Interviewer: What is the target, and where does the binder sit?

Designer: It is a polymorphic toxin type 50 domain-containing protein from Gammaproteobacteria, possibly just one domain. An antibody Fv is modelled against a site made of strands, loops and helical segments. The structures and outcomes here all come from computation, not measurement.

Interviewer: The target sequence is: MSQRQNRHTAGTQQLEERGSVGFVNSVSDAQKVLDAYHSGQVKIPGKNGQDFPVVKFEGVTGTNVNLGVGITDQPTNVFVIKGTKKPSIFPTNPN

The starting binder is: VH: QVQLQESGPGLVKPSQTLSLTCSFSGFSLVAPMTAVGWIRQPSGKGLEWLAHIDDEGDTVYNPSLKSRLTISKDTSKNQVSLKITSVTAADTAVYFCAHLNQLDNILYYWGQGTLVTVSS VL: DIQMTQSTSSLSASVGDRVTITCRASQSIDSELNWYQQKPGKAVKLLIYYADKLVSGVPSRFSGSGSGTDYTLTISSLQQEDFATYFCQQAYTKFLTFGQGTKLEIK

Predicted complex (target, then binder):
């Protein structure tokens, strides 16, 4: 898991400096999502419009934030994974 | 408050290279899942997406124009640039830059646009 | 490449009218369809995302619907400030494409 994950984890200085992006509650939660993805514990993931993997993992709830459309605090179990060597985990729209 | 502003040459001669710069504020390209893209609109016509570059420096180009396009960024200056080589009158358009979210492919914030005319 | 078609290029209407603008994709795009408003001299504005979700701050007279290949934007009671060009955009692939636009003109 990449050091960039701090940018999407609640309570980190990097998240607070970047403002209102989606986040998970801890680096441990992000790692659980990544481990479930790599171990095959989720069904074959979809892909988003940028061809990034999309997974639903009910073991972790993150917070989706999208100020461009007025979403400030949306719980979600749906995540996008970006990167292959040092991936980062991003909450996204639950539907 | 997110703002984007395009700057360009106004007038370019055929066969030359068109260079555009997008300066933005209210977000940064260190922000994850963030891209800045270019869209153009010839007079009286629709919108055509050209390219985008993301926070990690990955690029996507419109396949029909890819051989003529180069997108680049300067993260420290909050700028994204586009070059279009070998321009013709068909490249005359208003050029917009816009914030793109890679989670959903939505262009949330757009600049006002800058007119570029290709003329002898 | 996903082609987006707005079959009506120009539409005349009066203040108070109900207006419907259509958009068709060349393949199913799973409701990954956005609507934008363009006025001369102004930045393009997002109105509707994911086919039917209204952006916060956009007037409730705007709504979106559709699925698969067929989508619509509806303005339930047209206002003076709604005269503009409206574009649909597919968000299904990284090679973004737009409809050609529908210009809404005052009758």
């Amino acid at each position: 898991m990449s050091q960039r994950q701090n940018r999407h984890t609640a309570g980190t200085q990097q998240l607070e400096e970047r403002g209102s992006v989606g986040f998970v509650n801890s680096v441990s939660d992000a790692q659980k999502v990544l481990d479930a993805y790599h171990s095959g514990q989720v069904k074959i993931p979809g892909k988003n419009g940028q061809d990034f993997p999309v997974v639903k993992f009910e073991g972790v709830t993150g917070t989706n934030v999208n100020l461009g459309v007025g979403i400030t605090d949306q719980p979600t179990n749906v995540f996008v994974i970006k990167g292959t060597k040092k991936p980062s985990i991003f909450p996204t729209n639950p539907n | 408050q997110v703002q984007l502003q395009e700057s360009g040459p106004g007038l370019v001669k055929p066969s030359q290279t068109l260079s555009l710069t997008c300066s933005f504020s209210g977000f940064s390209l260190v922000a994850p899942m963030t891209a800045v893209g270019w869209i153009r609109q010839p007079s009286g016509k629709g919108l055509e997406w050209l390219a985008h570059i993301d926070d990690e420096g990955d690029t996507v180009y419109n396949p029909s124009l890819k051989s003529r396009l180069t997108i680049s960024k300067d993260t420290s200056k909050n700028q994204v640039s586009l070059k279009i080589t070998s321009v013709t009158a068909a490249d005359t358009a208003v050029y917009f830059c816009a914030h793109l979210n890679q989670l959903d492919n939505i262009l949330y914030y757009w600049g006002q646009g800058t007119l570029v005319t290709v003329s002898s | 490449d996903i082609q987006m078609t707005q079959s009506t290029s120009s539409l005349s209407a009066s203040v108070g009218d109900r207006v419907t603008i259509t958009c068709r994709a060349s393949q199913s795009i799973d409701s990954e369809l956005n609507w934008y408003q363009q006025k001369p001299g102004k930045a393009v504005k997002l109105l509707i995302y994911y086919a039917d979700k209204l952006v916060s701050g956009v007037p409730s007279r705007f709504s979106g619907s559709g699925s698969g290949t067929d989508y619509t934007l509806t303005i339930s009671s047209l206002q003076q400030e709604d005269f503009a060009t409206y574009f649909c955009q597919q968000a299904y692939t990284k090679f973004l494409t737009f409809g050609q636009g529908t210009k809404l003109e005052i009758k």

Designer: Binder residues carry H: or L: for the heavy or light chain, and unprefixed residues are the target's. Numbering is sequential along each chain. Each round is compared with the incumbent, the best design so far.

Interviewer: H:Ala31 only grazes Arg18. Is H:A31F a gain or a loss for binding?

Designer: Seemingly neither; the prediction is a wash. The ring rests against Arg18, but that extra contact brings no evident benefit, so alanine stays.

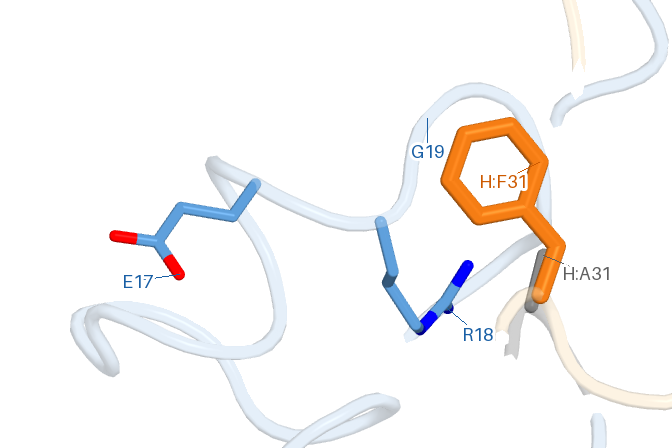
H:A31F beside Glu17, Arg18 and Gly19, with the old side chain gray, the new one orange and target residues blue. The close-ups each come from a single predicted structure, whose polar contacts are dashed; only those that persist from model to model count as bonds in the text.

Interviewer: H:Asp54 forms a salt bridge with Lys82. Does H:D54S do anything to binding?

Designer: Yes, it greatly weakens predicted binding. The variant has no reliable modelled position, but serine lacks the negative charge, so losing the bridge is the likely cause.

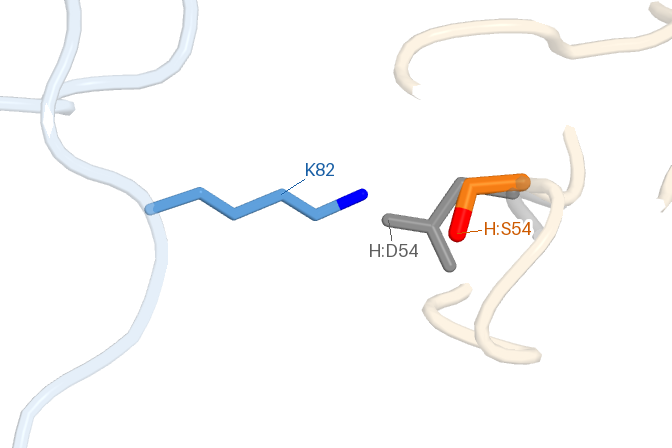
H:D54S beside the target's Lys82.

Interviewer: H:Asn105 lies against Gly49 and Gln50, hydrogen bonding to the former's backbone and to the latter. Does H:N105T bind more poorly than the incumbent, as my colleague thinks?

Designer: No, it is predicted to bind more strongly and becomes the incumbent. Threonine keeps only the Gln50 hydrogen bond, and H:Met33 loses contact with Val80. The contacts don't explain the gain, though a compact, branched side chain may suit this CDR-H3 position.

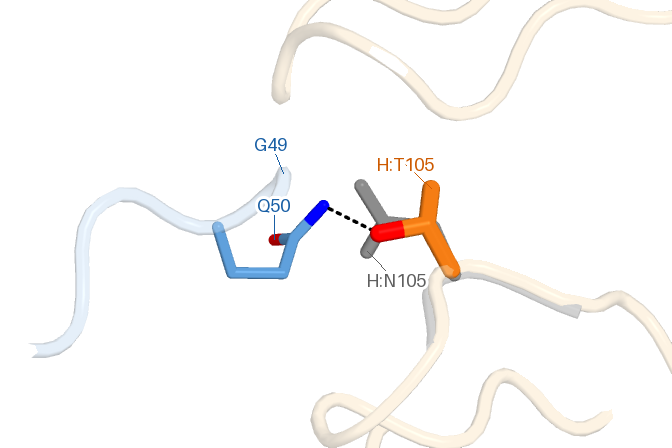
H:N105T with Gly49 and Gln50.

Interviewer: H:Met33 sits against Phe52, Lys82 and Phe90. I'm deciding whether to order H:M33L. Does it bind better or worse?

Designer: Worse; predicted binding drops sharply, and no trustworthy placement emerges. Both residues are hydrophobic, so shape probably matters: methionine's flexible, unbranched chain may fit where leucine's fork cannot.

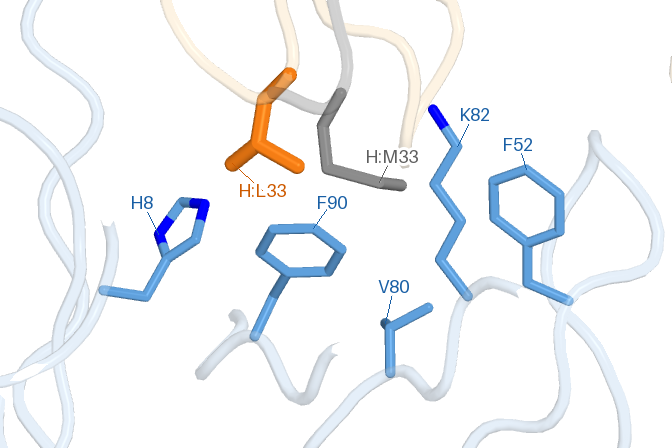
H:M33L among His8, Phe52, Val80, Lys82 and Phe90.

Interviewer: H:Pro32 contacts His8, Arg18 and Phe90. L:Lys94 shares a backbone hydrogen bond with Gly49, leans on Gln50 and forms a salt bridge with Asp51. What consequence does H:P32W/L:K94N have?

Designer: Computed binding becomes much weaker, leaving the new contacts uncertain. Tryptophan may crowd the proline's niche, and asparagine gives up the charge facing Asp51. Either mutation, or both, could be responsible.

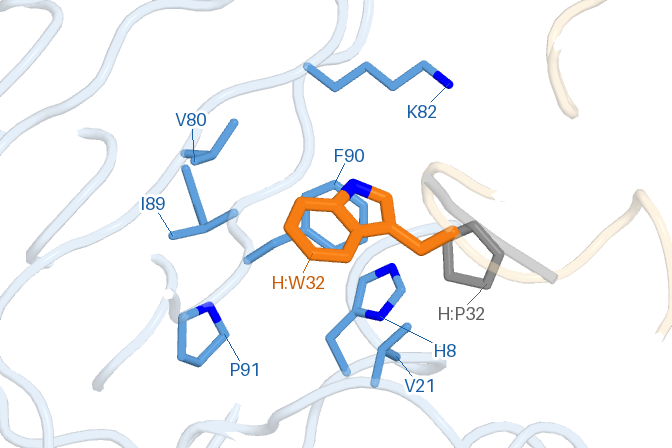
H:P32W, laid onto the earlier design's pose, near His8, Val21, Val80, Lys82 and Phe90.

Interviewer: H:Tyr109 just brushes Leu67 and Gly68. In your view, is H:Y109L a gain or a loss?

Designer: Seemingly a large loss in predicted binding, with no dependable bound arrangement. Such faint original contacts don't account for a drop that size.

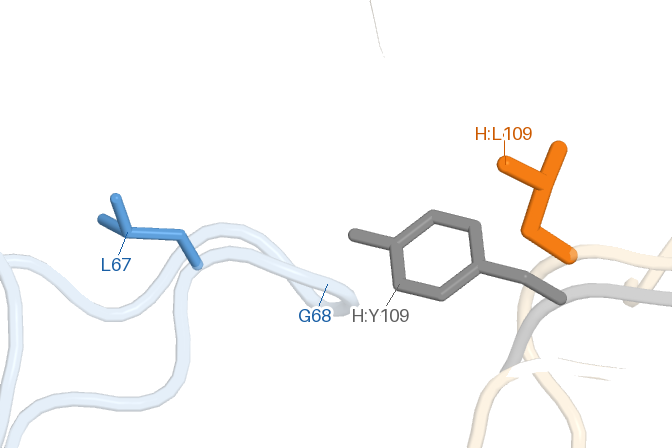
H:Y109L near Leu67 and Gly68.

Interviewer: H:Tyr108 hydrogen bonds to Asn66 and lies along Asn66, Gly68 and Val69. Does H:Y108P affect binding at all?

Designer: Yes, it strengthens modelled binding and is carried forward. Proline touches only Gly68, and H:Tyr109 now settles against that glycine too. Proline restricts the backbone, so it may hold CDR-H3 in a shape that suits this target loop.

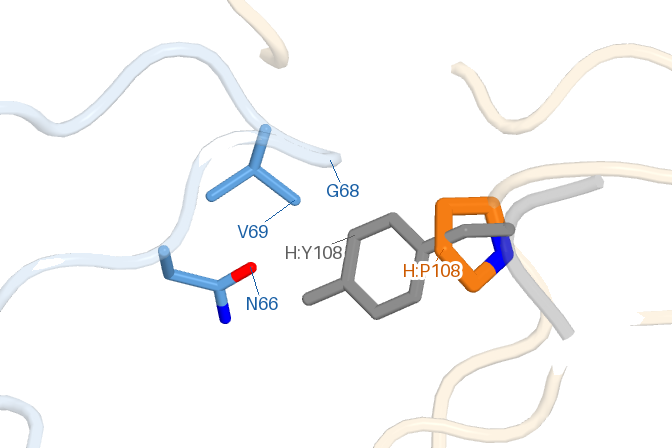
H:Y108P with Asn66, Gly68 and Val69.

Interviewer: With H:Tyr109 now resting on Gly68, my colleague expects H:Y109G to bind more poorly. Is that so?

Designer: Yes, the prediction agrees, and tyrosine stays. Glycine makes no lasting target contact, and its flexibility may also loosen the loop.

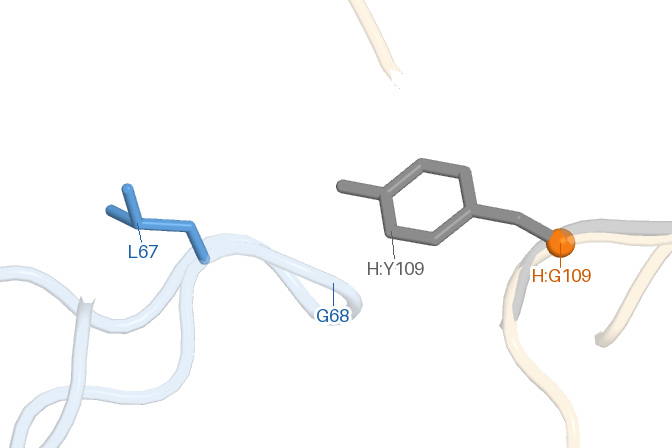
H:Y109G near Leu67 and Gly68.

Interviewer: L:Val55, in CDR-L2, nestles against Val69. If I order L:V55A, should I expect better or worse binding?

Designer: Worse; predicted binding drops. Alanine scarcely reaches Val69, which suggests it is too short to maintain this hydrophobic contact.

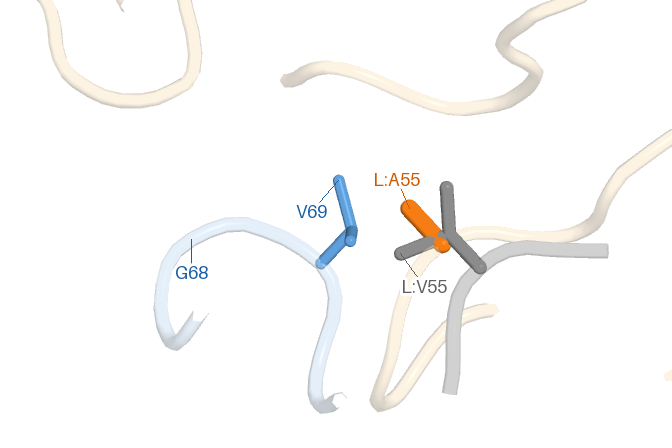
L:V55A beside Gly68 and Val69.

Interviewer: H:Asp55 forms a salt bridge with Lys82, while L:Glu32 hardly meets Gly49. What follows from H:D55Y/L:E32K?

Designer: Predicted binding becomes stronger, and both mutations join the incumbent. The tyrosine only skims Arg4, Lys82 and Phe90, and the new lysine has no steady target partner. Lys82 loses a hydrogen bond from H:Gln102 but gains salt bridges with H:Glu56 and H:Asp58. That rearrangement may help, though neither mutation can be credited alone.

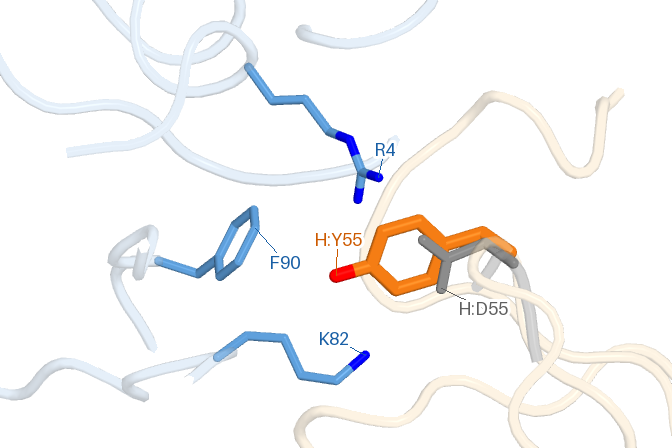
H:D55Y with Arg4, Lys82 and Phe90.

Interviewer: L:Val55 still sits against Val69. Would you call L:V55Y a gain or a loss?

Designer: A loss, by the prediction. Tyrosine contacts Gly68 and Val69 and hydrogen bonds to the Gly68 backbone, but CDR-H3 trades contacts. It gains some with Asn66, Gln50 and Gly49, while H:Leu103 loses its backbone bond to Asn48, H:Thr105 its bond to Gln50, and H:Pro108 its contact with Gly68. The ring may displace its neighbors; with alanine also worse, valine seems the best-fitting size.

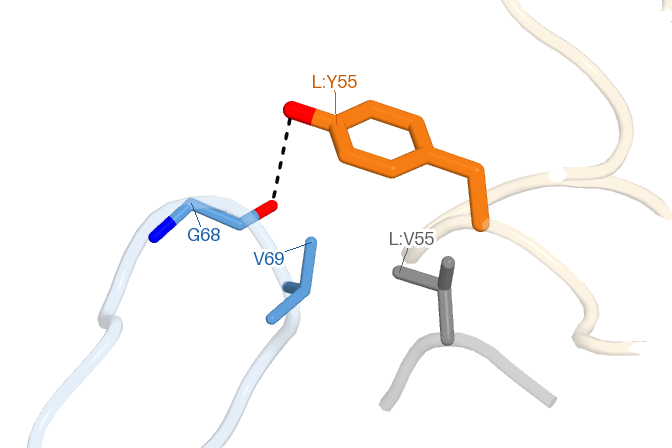
L:V55Y beside Gly68 and Val69.

Interviewer: H:Asp104 hydrogen bonds to Asn66. Does H:D104N change anything?

Designer: Yes, it strengthens computed binding and is kept. Asparagine retains the Asn66 bond and adds one to Asn93. An amide can donate as well as accept hydrogen bonds, which probably suits these neutral polar partners.

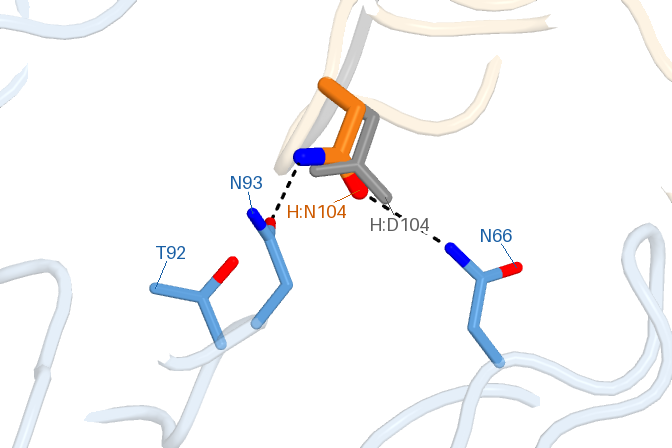
H:D104N with Asn66, Thr92 and Asn93.

Interviewer: H:Glu56 forms salt bridges with Arg4 and Lys82. Is it true, as my colleague suspects, that H:E56R binds more poorly?

Designer: Yes, far more poorly in the prediction. Arginine loses both bridges and merely grazes Phe52. Elsewhere, H:Pro32 gains contact with Arg18 and H:Met33 loses contact with Val21. Placing a positive charge beside two others is the likely problem.

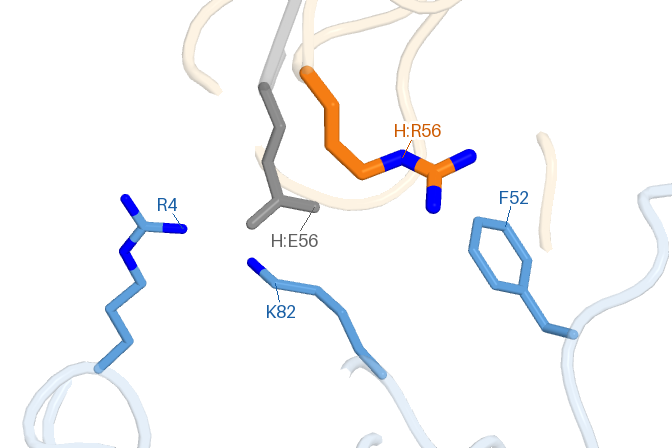
H:E56R among Arg4, Phe52 and Lys82.

Interviewer: H:Tyr109 still rests on Gly68. Would H:Y109I bind better or worse than the incumbent?

Designer: Neither; predicted binding is about the same, so tyrosine remains. Isoleucine has no persistent target contact, while L:Tyr49 gains a hydrogen bond to Asn93 and H:Met33 leaves Val21. The Gly68 contact therefore looks dispensable. Contacts don't explain why leucine fares so much worse, although that comparison involves a different incumbent.

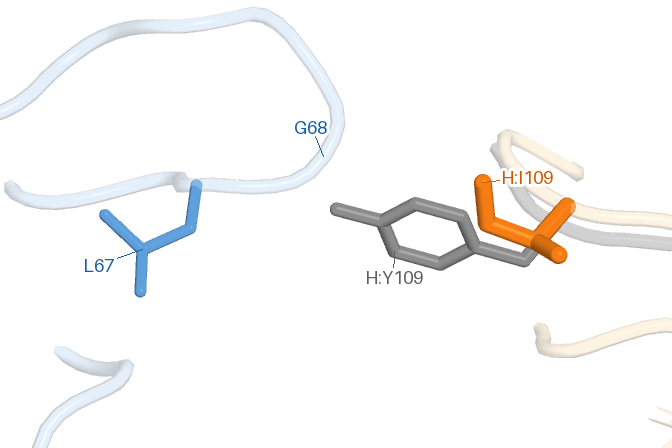
H:Y109I near Leu67 and Gly68.

Interviewer: H:Thr105 hydrogen bonds to Gln50, and L:Lys53 to both the backbone and side chain of Asn95. What consequence does H:T105L/L:K53L have?

Designer: Modelled binding becomes much weaker. H:Leu105 lies against Gly49 and Gln50, and L:Leu53 only brushes Asn93. H:Asn101 gains a bond to Asn66, but H:Gln102 loses its packing against Gln50 and H:Asn104 its bond to Asn93. Trading hydrogen bonds for hydrophobic side chains probably hurts at these polar spots, though the two effects can't be separated.

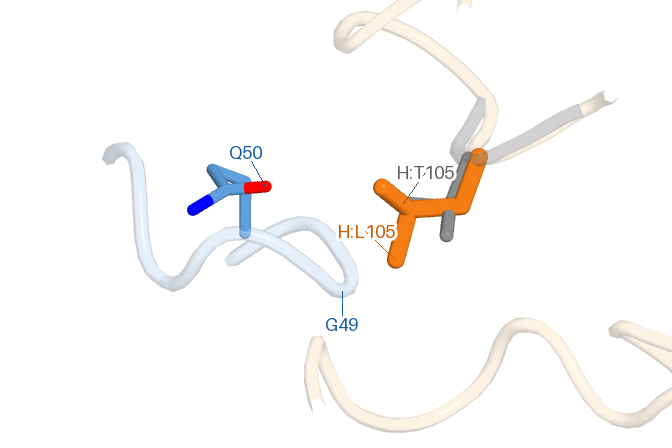
H:T105L with Gly49 and Gln50.

Interviewer: Which design is best overall?

Designer: The one carrying H:D55Y/H:D104N/H:N105T/H:Y108P/L:E32K. It is predicted to bind far better than the start, and its interface is modelled with confidence.

Its sequence is: VH: QVQLQESGPGLVKPSQTLSLTCSFSGFSLVAPMTAVGWIRQPSGKGLEWLAHIDYEGDTVYNPSLKSRLTISKDTSKNQVSLKITSVTAADTAVYFCAHLNQLNTILPYWGQGTLVTVSS VL: DIQMTQSTSSLSASVGDRVTITCRASQSIDSKLNWYQQKPGKAVKLLIYYADKLVSGVPSRFSGSGSGTDYTLTISSLQQEDFATYFCQQAYTKFLTFGQGTKLEIK

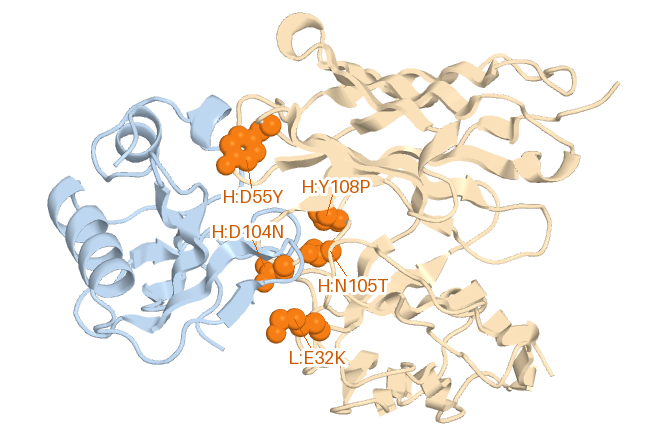
The whole final complex, with the target pale blue, the binder pale orange and side chains that differ from the start as orange spheres.

Interviewer: What does this target want from a binder?

Designer: The predictions favor acidic side chains at H:Asp54 and H:Glu56, facing the basic patch of Lys82 and Arg4. Beside it, H:Pro32 and a flexible H:Met33 cover the hydrophobic surface around Phe90. The acid of H:Asp55 can give way to tyrosine, at least alongside L:E32K.

In CDR-H3, they favor modest, neutral polar residues, H:Asn104 toward Asn66 and Asn93 and H:Thr105 toward Gln50, with a rigid H:Pro108 against Gly68. The backbones of H:Gln102 and H:Leu103 hold Asn48. The light chain supplies a medium hydrophobic L:Val55 against Val69, plus L:Lys53 for Asn95 and L:Lys94 for Asp51, although neither lysine is tested alone.

The predictions disfavor removing the charge of H:Asp54 or reversing that of H:Glu56, putting leucine in place of H:Met33, and making L:Val55 much smaller or larger. Glycine and leucine are also poor replacements for H:Tyr109, although isoleucine is tolerated. Extra contacts alone are no guarantee of stronger predicted binding.